A minibinder against a bacterial Uma2 family endonuclease

The starting design is a 72-residue minibinder that sits against a strongly basic face of the target, a bacterial Uma2 family endonuclease. Structures and effects alike come from prediction, without measurement, so real binding may differ.

Target: MPSLKPPHANRFKPRGEDRLPLPRRKFTREEYHKLAETGVLREDERVELIEGEIIEMAPVGPEHVAETHGLYDRIRRLFGKGYCVRMQSPLALGESEPEPDLAVVSGKLSDYLHSHPTTAVLVIEIAQSSLQYDREVKSSLYAKAGIPEYWIIDLENRRLEVYRDPVAIPDAPFGYGYRTRLLLAPDDAVAPLARPDRAIRVARLFTV

Starting binder: NDDDGPELYVIIRLDEDVELVSYEIVLAEDDAEYERLDAEAKAKGYPMIQIDENDPEVIFVVKGKQVIVPLQ

The predicted pose of the binder on its target:
Amino acid sequence: MPSLKPPHANRFKPRGEDRLPLPRRKFTREEYHKLAETGVLREDERVELIEGEIIEMAPVGPEHVAETHGLYDRIRRLFGKGYCVRMQSPLALGESEPEPDLAVVSGKLSDYLHSHPTTAVLVIEIAQSSLQYDREVKSSLYAKAGIPEYWIIDLENRRLEVYRDPVAIPDAPFGYGYRTRLLLAPDDAVAPLARPDRAIRVARLFTV
Amino acid sequence: NDDDGPELYVIIRLDEDVELVSYEIVLAEDDAEYERLDAEAKAKGYPMIQIDENDPEVIFVVKGKQVIVPLQ
């Protein structure tokens, strides 16, 4: 039988090639909205604006969808009247416009008819494959925006990560992070900073 | 988010030592009934907490004390 050689066996990429940073032109929030208004960004695109960068969001699986909807109901009850719970909806955070899985904002729906919230009392990300991104990138984003409390719901390990006290951290992705980080197990109870009079078992934050 | 549909609440009576005396589960048919029930509960100093019919307990903090109320 004749010997066949693969045509691409000698492809070599020098170690330094991916270390040549190119400046990227950042989008303002106004420019981001113009891209959506003109149809350059389609309505069915799952994107968010992170510090001037347009980032594609990964597709969500059925477990993530079910857990998000279940958690929405529990968080709405936990906070009660005087708060709106937003699901996968934009926050206008300086030159960022993330779409967190949940965000709790003060007031009522009519307060936000004409503009997105510019802050939240609590932001929640539900993590499966995104856990490290939520810990490092999203936490720095929300801390830079001064969000007082950030939760990561770790579906794989059935744990709650609670982040509080946003502060400057020069080495963080956006120069900010949270000074306090709690890791809570299912039998622990948590009370949000904005409703310190209300607590819930961590186990109740999961549908299953 | 205000919901026009009925919502369940527990109204909790505590003594001076923040110990459970009694609780009552009520249904608020609309926002007007909620406001009336809430005003009455606040006037008496009774916590009023939204629940789901299957919630096994409510947990809240009063005067720095965590209170757990098992629901039947």

The binder's fourth strand runs alongside a target loop, with I59 and V61 making backbone hydrogen bonds to the target's A199 and D197. On its third strand, I49 lies against the target's R198 and Q50 against R77. Acidic side chains surround this core: binder E7, D31, D52, D55 and E57 form salt bridges with target R76, K81, R77, R204 and R201, respectively. Each mutant is compared with its parent, the best design up to that point.

The first mutant combines Q50N and V61I and is predicted to improve binding. The shorter amide at 50 still rests on the target's R77 and now hydrogen bonds to it, while isoleucine keeps the backbone bond to D197 and extends its packing to A199. Binder E7 and I51 also pick up R77, and D3 reaches K81. Either substitution could be responsible, and both pass into the new parent.

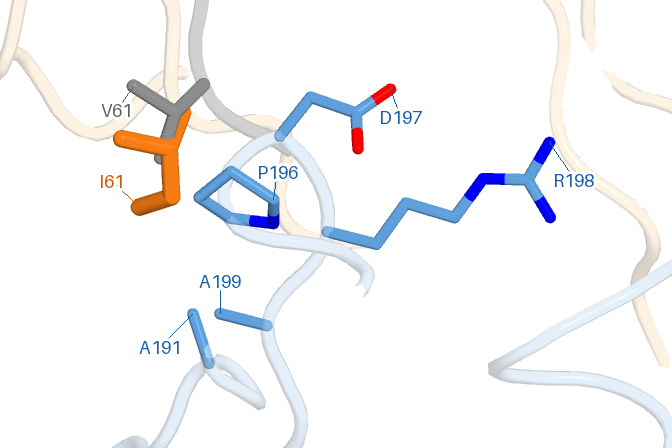
V61I beside target P196 to A199, with the old side chain gray, the new one orange and target residues blue. Here and below, any dashes link polar atoms that lie close in one sampled model; a bond that most other predictions lack is treated as absent in the text.

I61M ranks about level with the parent. Methionine trades packing on the target's A199 for P196 and preserves the backbone bond to D197, which suggests some freedom in the shape of this hydrophobic side chain. Isoleucine stays.

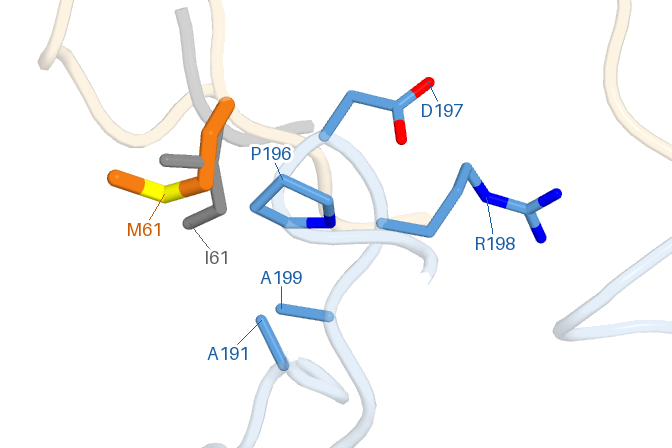
I61M with target A191 and P196 to A199.

D3L with E7R is predicted to destabilize the complex. Leucine at 3 loses the backbone hydrogen bond to the target's K81. On the first strand, an arginine now faces target R76 and R77, where glutamate bridged both. Repulsion is the likely cost, although the pair does not separate the two effects, and neither is kept.

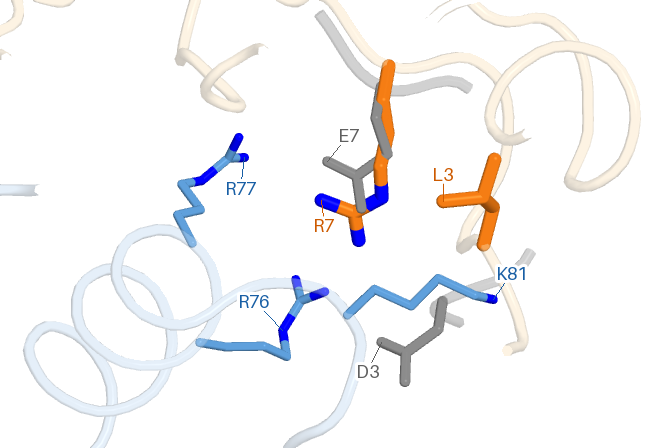
D3L and E7R near target R76, R77 and K81.

For D55Q, no real change in affinity is expected. This loop residue gives up its salt bridge to the target's R204 and simply leans against it. Binder D52 switches from R77 to R204, perhaps compensating. The parent is unchanged.

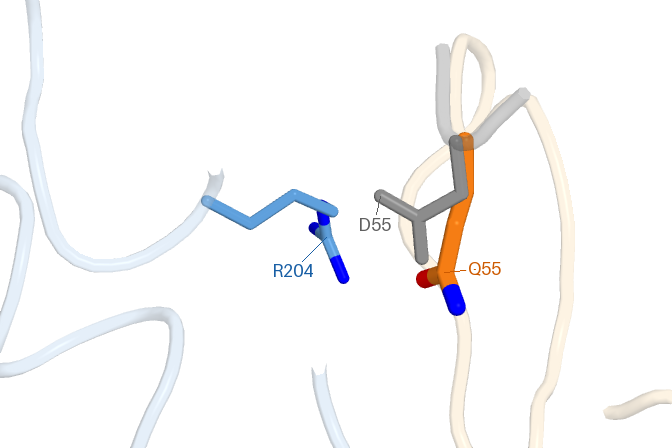
D55Q next to target R204.

E7L is expected to reduce affinity and is dropped. Leucine hardly reaches the target's R76 and R77, so both salt bridges go, along with backbone hydrogen bonds from binder D3 and M48. No positive charge is introduced this time, so the acid itself appears to be useful.

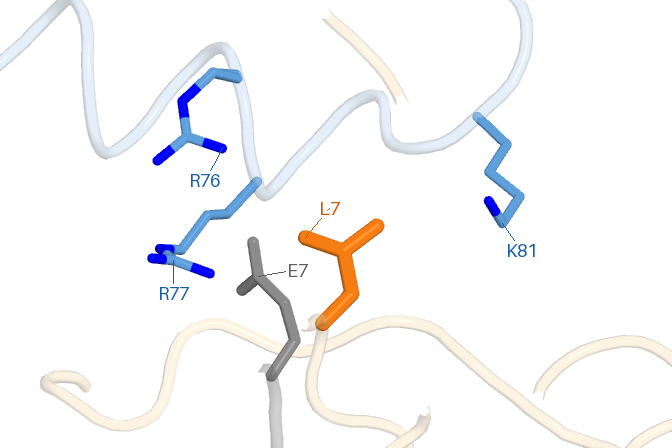
E7L with target R76, R77 and K81.

D55E leaves predicted binding much as it was, and aspartate is retained. The longer acid still bridges to the target's R204, though binder D52 loses its bridge to R77. With glutamine also tolerated, position 55 seems undemanding about length and charge.

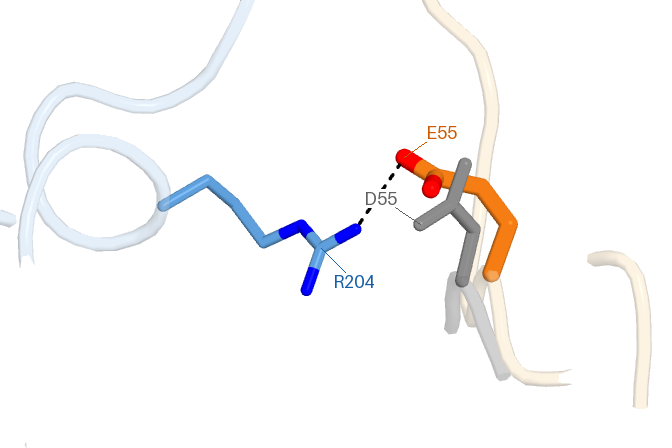
D55E beside target R204.

With R13E, the predicted effect is strongly positive. Neither residue at this first-strand position makes a lasting contact with the target. Elsewhere, binder N1 gains a hydrogen bond to the backbone of Y83 and I61 touches R198, while D3 lets go of K81, but these shifts hardly explain so large a gain. Reversing the charge may suit the basic target surface from a distance, or favor the binder's own fold. This mutant becomes the parent.

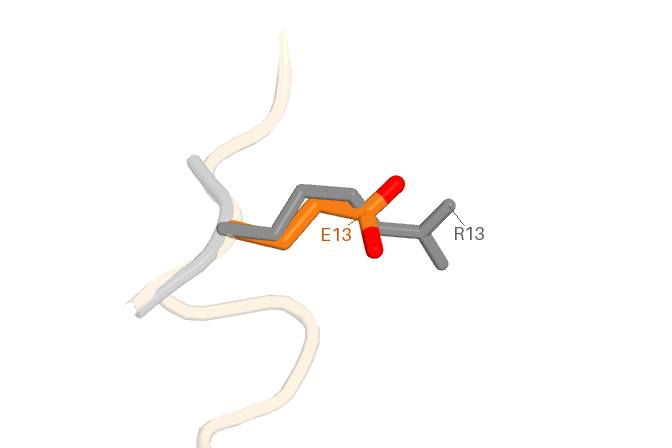
R13E, with no target residue near enough to be drawn.

D30N makes no appreciable difference to the ranking and is set aside. This loop position has no steady contact with the target before or after, so evidently not every negative charge matters. The new bond from binder N1 to Y83 disappears without apparent cost.

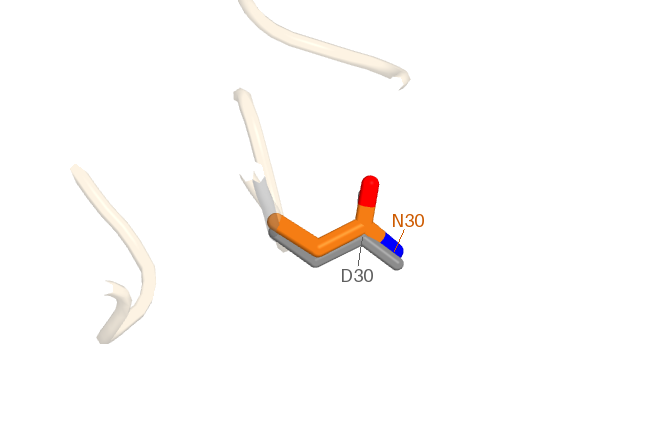
D30N, with no target residue close enough to show.

D52S is predicted to impair binding, so D52 remains. Serine still touches the target's R77 but cannot form the salt bridge. It also removes a like-charge encounter with target D73, apparently too little to compensate. Since the bridge lapsed harmlessly in the position 55 mutants, the acid's value may lie in its charge near several arginines more than in one fixed pairing.

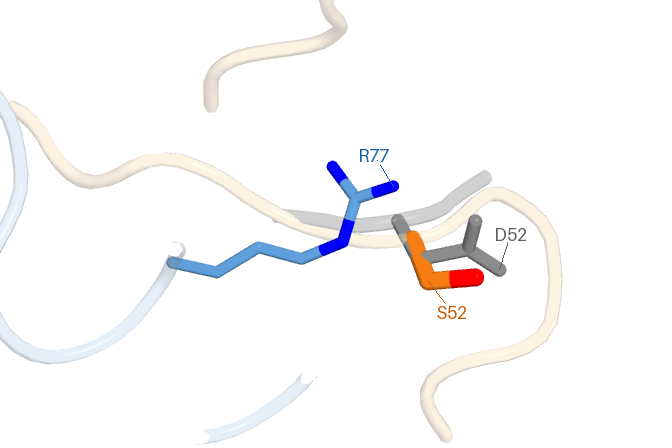
D52S against target R77.

I49E ranks far worse and is discarded. Isoleucine rested against the target's R198, and glutamate might seem a natural partner, but the mutant cannot be placed on the target with confidence. There are thus no new contacts to interpret. A carboxylate here might clash in charge with the neighboring target D197, or disturb the binder's third strand.

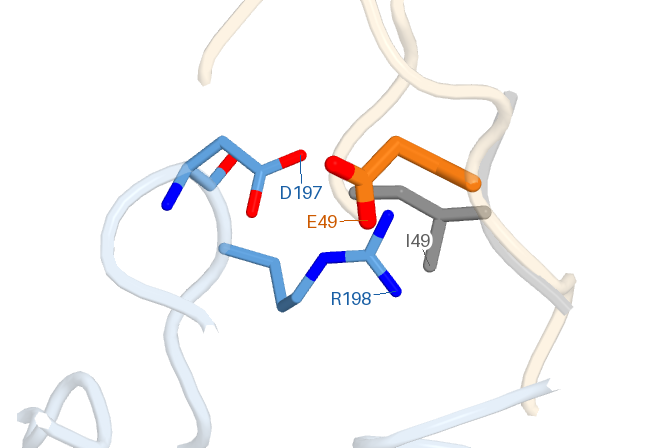
I49E laid onto the parent's pose, near target D197 and R198.

E57D is expected to reduce affinity sharply. Glutamate both lies along the target's R201 and forms a salt bridge with it, whereas aspartate, one methylene shorter, keeps only the bridge. Reach and packing therefore seem to count here as well as charge, and the parent keeps E57.

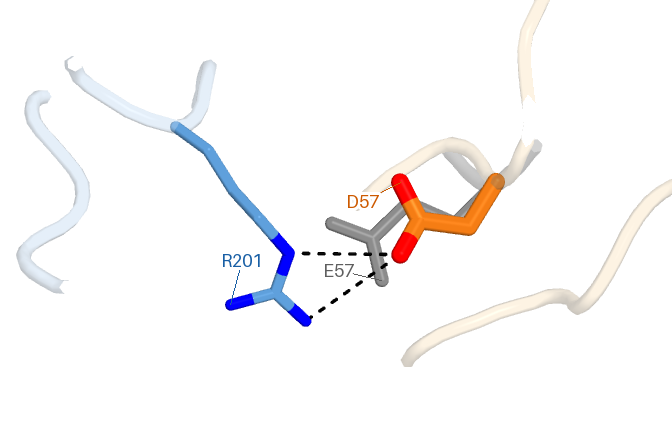
E57D beside target R201.

For N50F, the predicted effect is strongly negative. Asparagine sat against the target's R77, and the ring contacts both R76 and R77. However, binder E7 loses its bridge to R77 and E57 its packing on R201, while D55 picks up R74. The bulk probably displaces the surrounding polar network, and N50 stays.

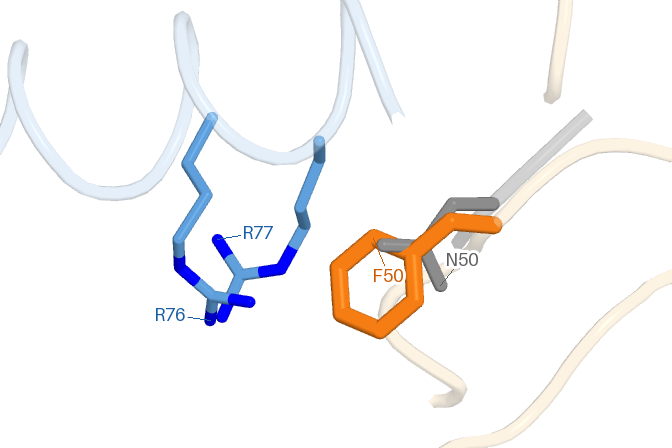
N50F against target R76 and R77.

Together, I49M and I61V rank about the same as the parent and are not adopted. Methionine takes over the packing on the target's R198. Valine loses contact with R198 and A199 but holds the backbone bond to D197, which, shared by all three residues tried at 61, may be what matters most.

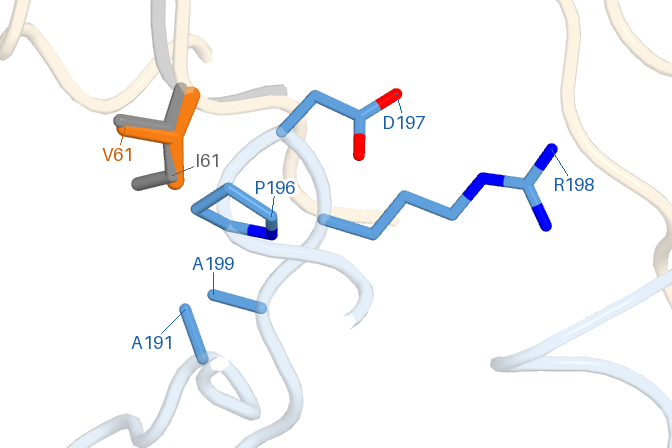
I61V with target A191 and P196 to A199.

I59M with I68L is predicted to destabilize the complex greatly, and both are rejected. Methionine keeps the backbone bond to the target's A199, but its packing moves from R201 to A189. Position 68, on the fifth strand, only grazes R201 in either form. Losing a branched side chain in the paired strand is a plausible cause, but an effect of L68 on the fold cannot be excluded.

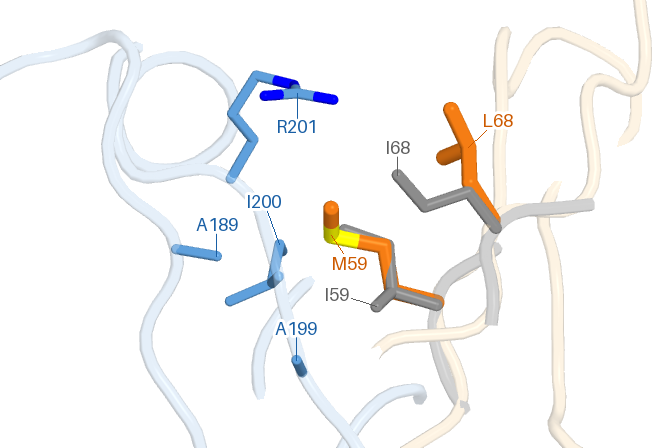
I59M and I68L near target A189, A199, I200 and R201.

On its own, I49M is predicted to be neutral, and the parent stands. Methionine lies on the target's R198 much as isoleucine does. This also suggests that the valine at 61 in the earlier pair had little effect.

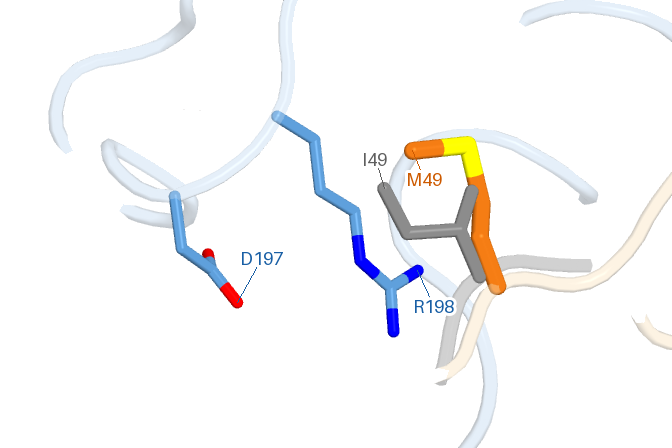
I49M near target D197 and R198.

I49G is predicted to improve binding and is carried forward. Glycine all but abandons the contact with the target's R198, which instead gains a backbone hydrogen bond from binder I59 and packing from F60. Binder I61 shifts from R198 to P196. Removing the side chain may let the target loop settle against the fourth strand, room that isoleucine, methionine and glutamate would not offer.

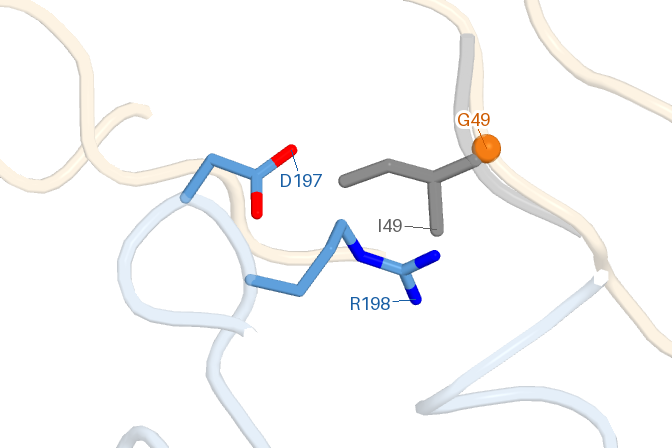
I49G near target D197 and R198.

That mutant is the best design of the run. It carries R13E, I49G, Q50N and V61I, ranks far better than the start, and has a confidently predicted interface, in which binder D2 also reaches the target's L109.

Final binder: NDDDGPELYVIIELDEDVELVSYEIVLAEDDAEYERLDAEAKAKGYPMGNIDENDPEVIFIVKGKQVIVPLQ

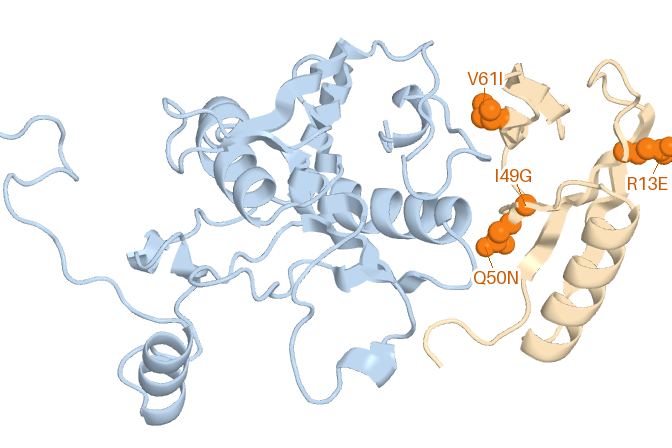
The final complex, with the target pale blue, the binder pale orange and side chains that differ from the start as orange spheres.

For this target, the predictions favor a binder strand paired with the backbone at D197 and A199. On the binder, that means keeping isoleucine at 59, a hydrophobic residue of less critical shape at 61, and glycine at 49, where F60 takes over the packing on R198. They also favor acids facing the target's arginines: E7 for R76 and R77, D52 for R77, and the full length of E57 for R201. Position 55 accepts either acid or glutamine, a small amide suits 50, and glutamate is much preferred to arginine at 13, outside the interface. The changes they argue against are removing the acid at 7 or 52, shortening it at 57, placing one at 49, putting an aromatic ring at 50, and combining I59M with I68L.